The target is AmmeMemoRadiSam system protein A from Ignavibacteriota, possibly a single domain of it, and the binder is a 64-residue miniprotein. All structures and binding effects described here are computed, and none is measured.

Target sequence: MNENDFLSKSDKEFLLRLARHSIEEFAGLDSQKPPFPDSVALTGKMGAFVTLHKMGRLRGCIGFIEGEKPLWKTVKEAAVLAASEDPRFSPVRLNELDDIELEISVLSVPEPCNSYDEIELGKHGLIMRKGYYRGLLLPQVPVEHNMNKDEYLTAICEKSGAPGDLWKREKLNLLKFTALVFSEKEVLHES

Starting binder: MAEFIFIAPHKKHGRLIAIPAFEKDMPLIIEKYGKDKIIYMFDRSGTLYAYIDRKGKVHWLQPR

The site centers on a target strand running from C61 to F64, flanked by nonpolar F49, I65 and L81. The binder lays its second strand alongside, pairing backbone to backbone with target G63. The binder's first helix covers target P87 and R88, while a binder loop reaches toward target E144 and K159. Each mutant is made from, and compared with, the best design so far.

With S45I introduced, the predicted affinity of the binder for the target holds steady. In the binder loop, serine donates or accepts a hydrogen bond with target K159, whereas isoleucine rests against L137, V141 and K159. Trading a polar contact for nonpolar ones apparently comes out even, and the starting design stays.

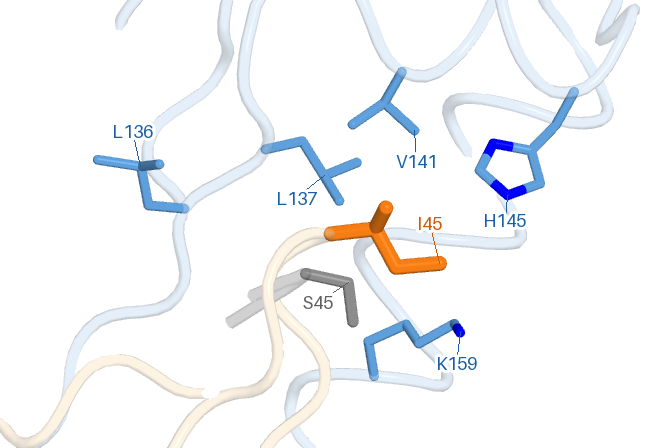
S45I, with the old side chain in gray, the new one in orange, and target residues including L137, V141 and K159 in blue. In every panel, a dashed line is a polar contact in that particular model; the description keeps to bonds found in a majority of the models.

The predicted consequence of P20K is greatly weakened binding. Proline, in the binder's second strand, sits against target F49 and C61, and its backbone hydrogen-bonds to R88. The lysine mutant cannot be placed reliably on the target. A long, flexible cation is probably a poor substitute for a compact ring between nonpolar neighbors, particularly near an arginine.

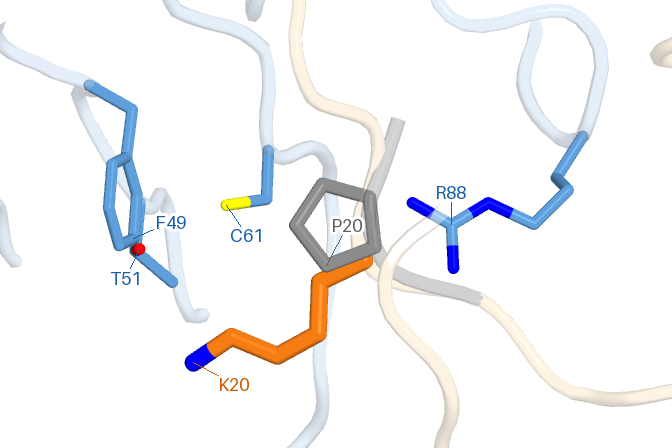
P20K beside target F49, C61 and R88.

A18Y seems, in the model, to diminish affinity. Binder A18 makes the backbone hydrogen bond to target G63 and tucks its methyl group against F49 and I65. With tyrosine, the binding arrangement becomes uncertain, plausibly because the ring needs more room than the paired strands allow.

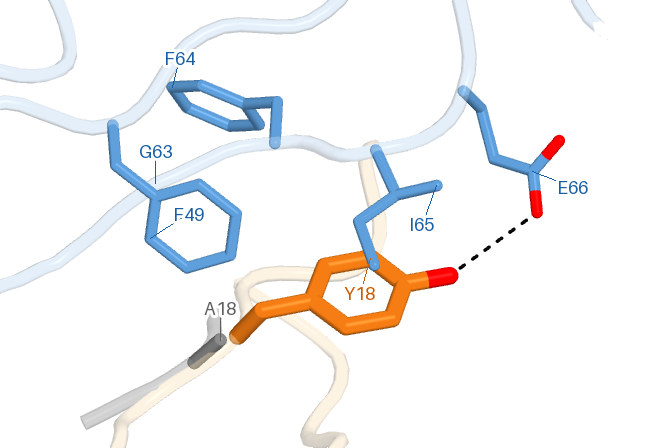
A18Y with target F49, G63 and I65.

Prediction places A18I far below the best design so far. Isoleucine is nonpolar and generally comfortable in strands, yet no dependable complex emerges. Matching the chemistry of target F49 and I65 appears insufficient when the side chain outgrows alanine.

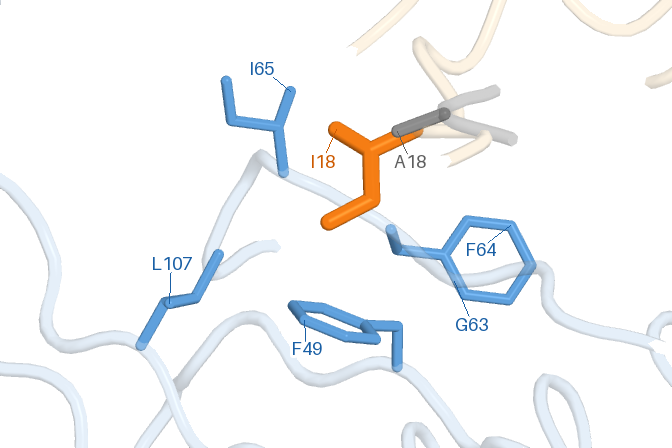
A18I among target F49, G63, F64 and I65.

With A18T introduced, predicted affinity falls sharply, and the binder's placement is again unresolved. Threonine is smaller than isoleucine but also branches right beside the backbone. It may crowd the pairing with target G63, besides bringing a hydroxyl to a nonpolar spot.

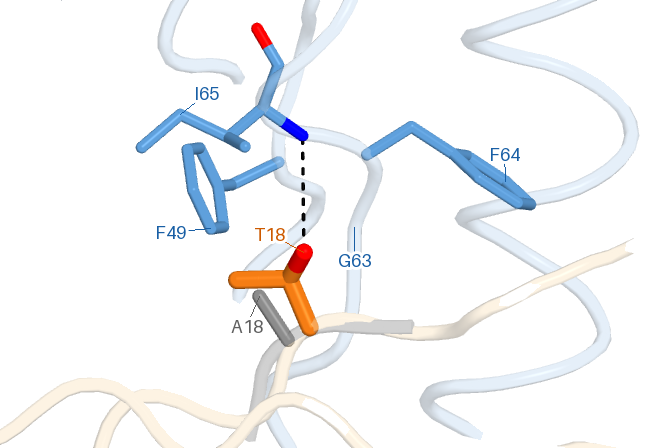
A18T next to target F49, G63 and I65.

The computed consequence of A21W is much weaker binding. Binder A21, further along the same strand, only grazes target R88, and the tryptophan mutant has no trustworthy bound structure. A light contact need not mean spare room: the large ring may disturb either the target loop or the binder's own fold.

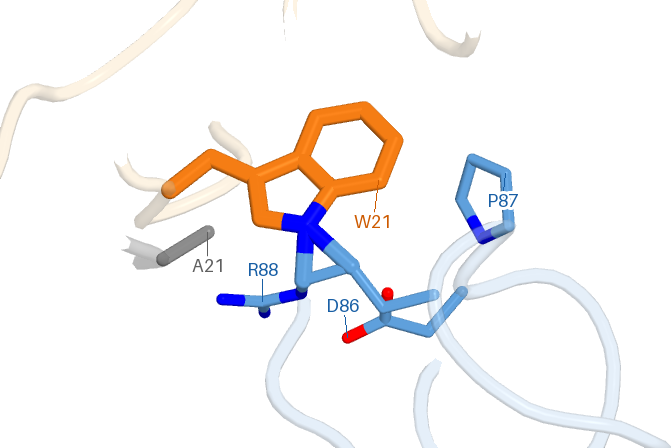
A21W near target D86, P87 and R88.

A18V seems to diminish predicted affinity severely, again leaving the binding arrangement uncertain. Valine has threonine's shape without the hydroxyl, so polarity alone cannot explain these losses. All four replacements are larger than alanine, which suggests very tight space against target F49 and I65. The three that branch beside the backbone fare worst.

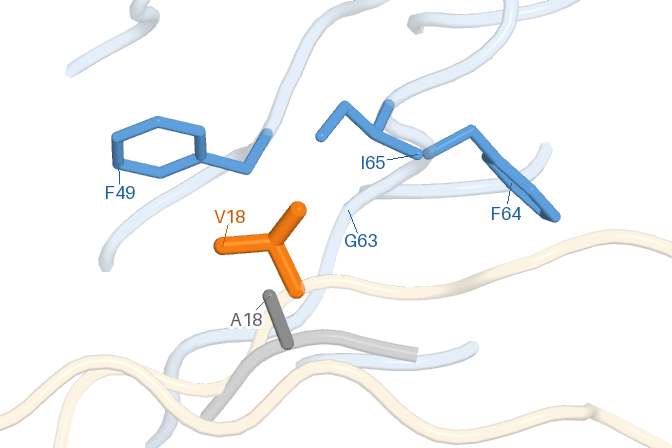
A18V facing target F49, G63 and I65.

The calculation puts R44K level with the best design so far. From the binder loop, arginine and lysine each form a salt bridge with target E144. Either long, positive side chain appears to serve, and R44 is retained.

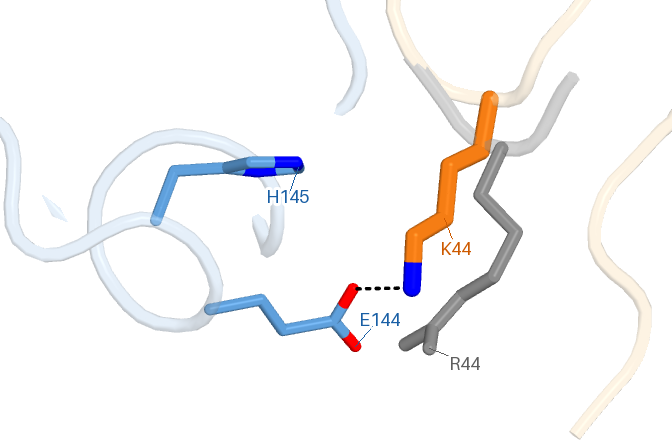
R44K with target E144 and H145.

With I19Y introduced, modelled affinity drops steeply. Binder I19 lies against target I62, a nonpolar match between neighboring strands. The tyrosine mutant yields no reliable complex, perhaps because its longer, rigid side chain cannot fit where isoleucine does.

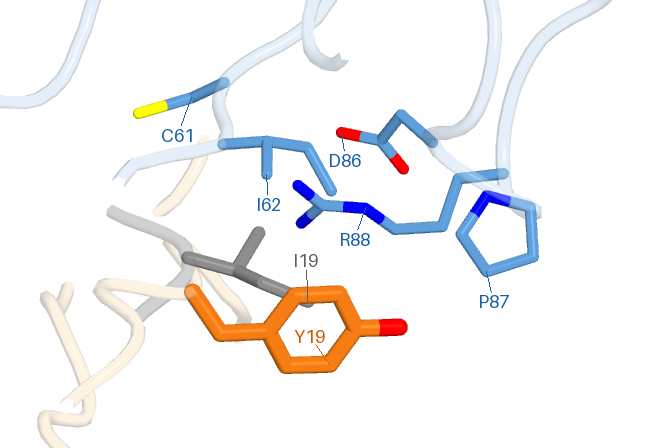
I19Y beside target I62, P87 and R88.

The predicted consequence of H13V is strengthened binding. In the loop before the binder's second strand, histidine touches target E77 and L81. Valine keeps L81 and exchanges E77 for F64, so a small hydrocarbon now meets nonpolar partners, a likely source of the gain. This mutant becomes the best design so far.

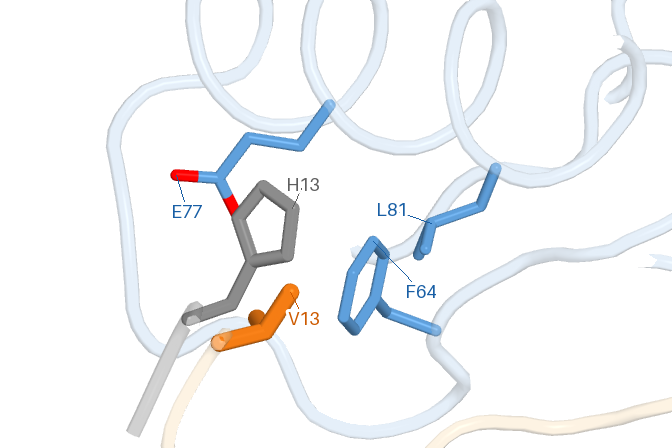
H13V with target F64, E77 and L81.

V13R seems to reduce the computed affinity. Arginine still touches target L81 but loses F64, and it forms no salt bridge with nearby E77. Together with the histidine result, this suggests that the position benefits from compact nonpolar contact with F64. Valine stays.

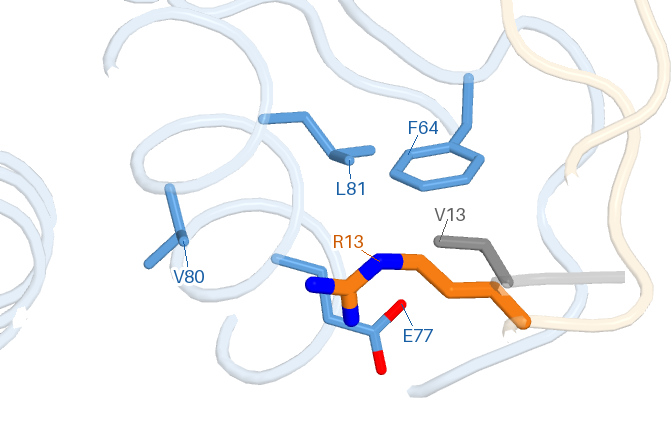
V13R near target F64, E77 and L81.

Modelling places P9Y above the best design so far. Neither proline nor tyrosine, in the binder's first strand, makes a lasting contact with the target. Elsewhere, binder K32 gains a salt bridge to target E85, while binder H10 loses its hydrogen bond to that residue. Restoring a backbone NH may help the strand settle, but the contacts do not establish the cause. Y9 is carried forward with V13.

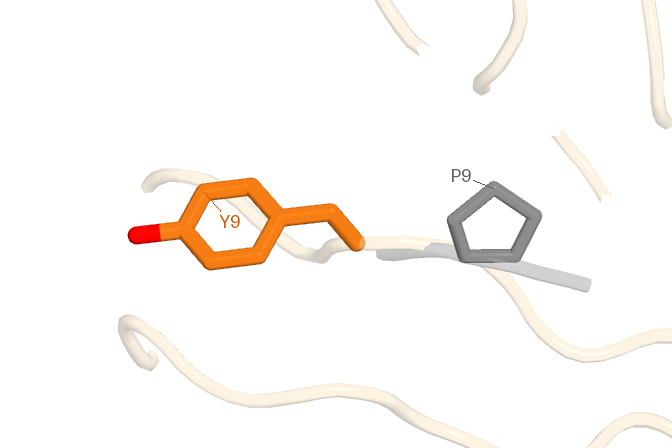
P9Y, with no target residue close enough to be drawn.

With R15N introduced, predicted affinity falls. In the current design, this arginine of the binder's second strand lies against target F64, E68 and K69, hydrogen-bonds to the E66 backbone, and forms salt bridges with E68 and E77. Asparagine manages only a hydrogen bond to E68. Arginine's reach and charge apparently outweigh any repulsion from K69, and it stays.

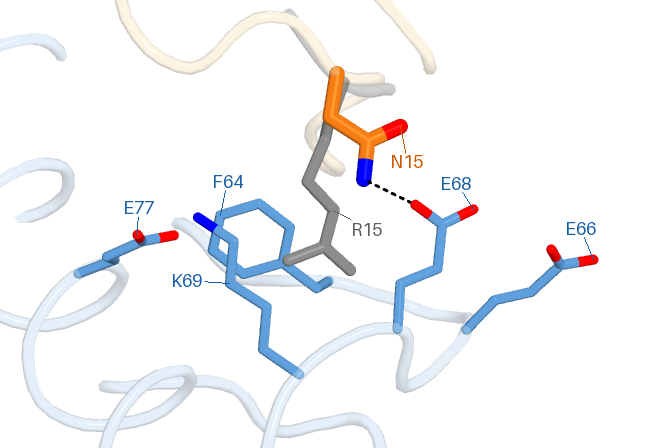
R15N among target F64, E66, E68, K69 and E77.

The expected consequence of L48Y is preserved binding. This binder loop position makes no persistent target contact with either side chain. The hydrogen bond from binder H10 to target E85 returns without a net benefit, and the replacement is not kept.

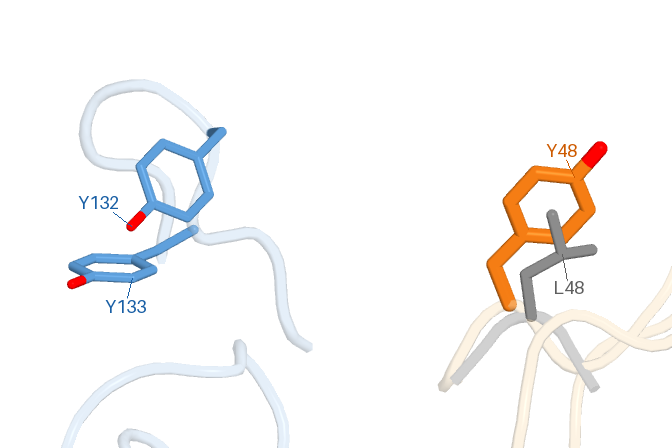
L48Y near target Y132 and Y133.

I5F seems to leave predicted affinity intact. In the binder's first strand, isoleucine merely brushes target I65, while phenylalanine reaches F49 and L138. The added nonpolar contact looks suitable, and the contacts do not explain why it brings no gain. I5 remains.

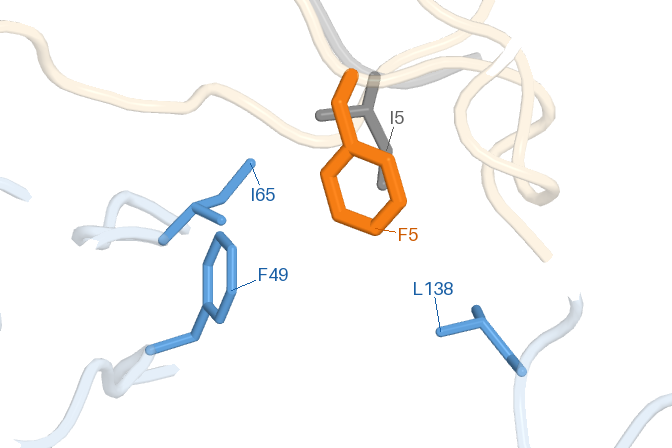
I5F with target F49, I65 and L138.

G14K comes out of the prediction level with the best design so far. At the start of the binder's second strand, neither glycine nor lysine engages the target consistently. The new charge finds no steady partner there, and glycine is retained.

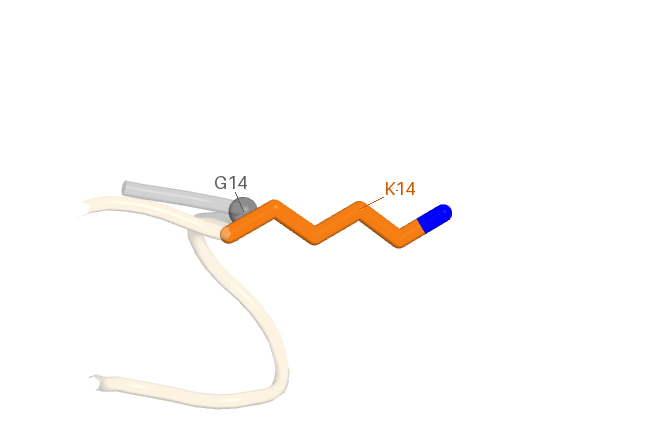
G14K, with no target residue near enough to appear.

With S45I introduced into the design carrying Y9 and V13, predicted affinity rises. Here serine only rests against target K159, without its earlier hydrogen bond. Isoleucine contacts L136, L137 and K159, and its backbone hydrogen-bonds to that of L136. With less to lose and a backbone bond to gain, the once neutral replacement may now pay off, a reminder that an effect can depend on the rest of the design. I45 is carried forward.

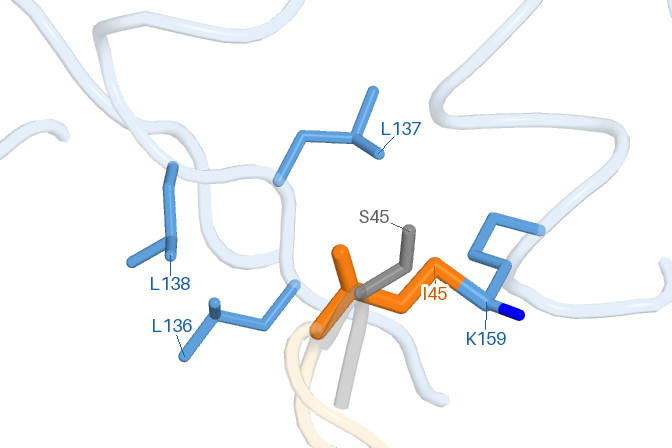
S45I against target L136, L137 and K159.

The predicted consequence of L28T is weakened binding. From the binder's first helix, both side chains touch target P87 and R88, so the partners alone do not explain the loss. Threonine offers less nonpolar surface and is less suited to helices, and either could matter. Leucine stays.

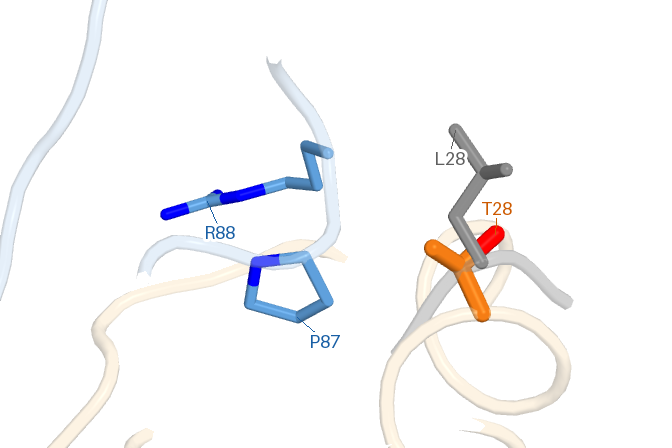
L28T beside target P87 and R88.

The best design overall combines P9Y, H13V and S45I. It is predicted to bind far better than the starting design, and its interface is modelled with confidence.

Final binder: MAEFIFIAYHKKVGRLIAIPAFEKDMPLIIEKYGKDKIIYMFDRIGTLYAYIDRKGKVHWLQPR

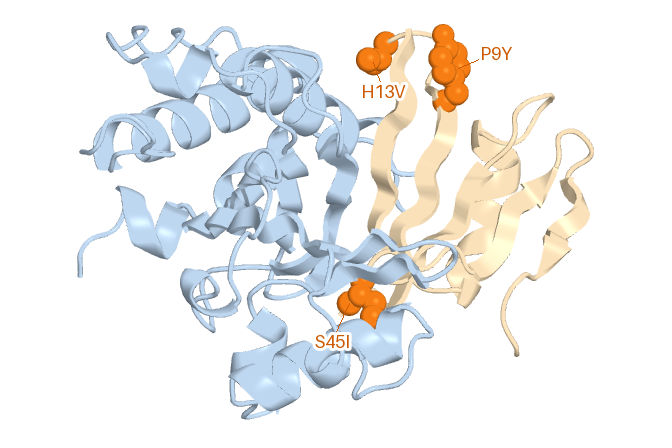
The whole final complex, with the target in pale blue, the binder in pale orange, and side chains that differ from the start as orange spheres.

The predictions favor a binder whose second strand fits closely along the target's. That means alanine at binder position 18, paired with target G63, isoleucines at 17 and 19 against target I62, and proline at 20 against F49 and C61. They also favor a compact nonpolar residue at binder 13 for target F64 and L81, leucine at 28 over P87 and R88, and, once Y9 and V13 are present, isoleucine at 45 against L136 and L137. Tyrosine is preferred to proline at binder 9, apparently through an indirect effect.

Around this core, the models favor complementary charges: arginine at binder 15 for target E68 and E77, and arginine or lysine at 44 for E144. Binder D25, K32 and D43 pair with target R88, E85 and K159 respectively, though these binder positions are not varied. The changes the predictions argue against are added bulk at binder positions 18, 19 and 21, positive charge at 13 or 20, and short polar side chains at 15 or 28.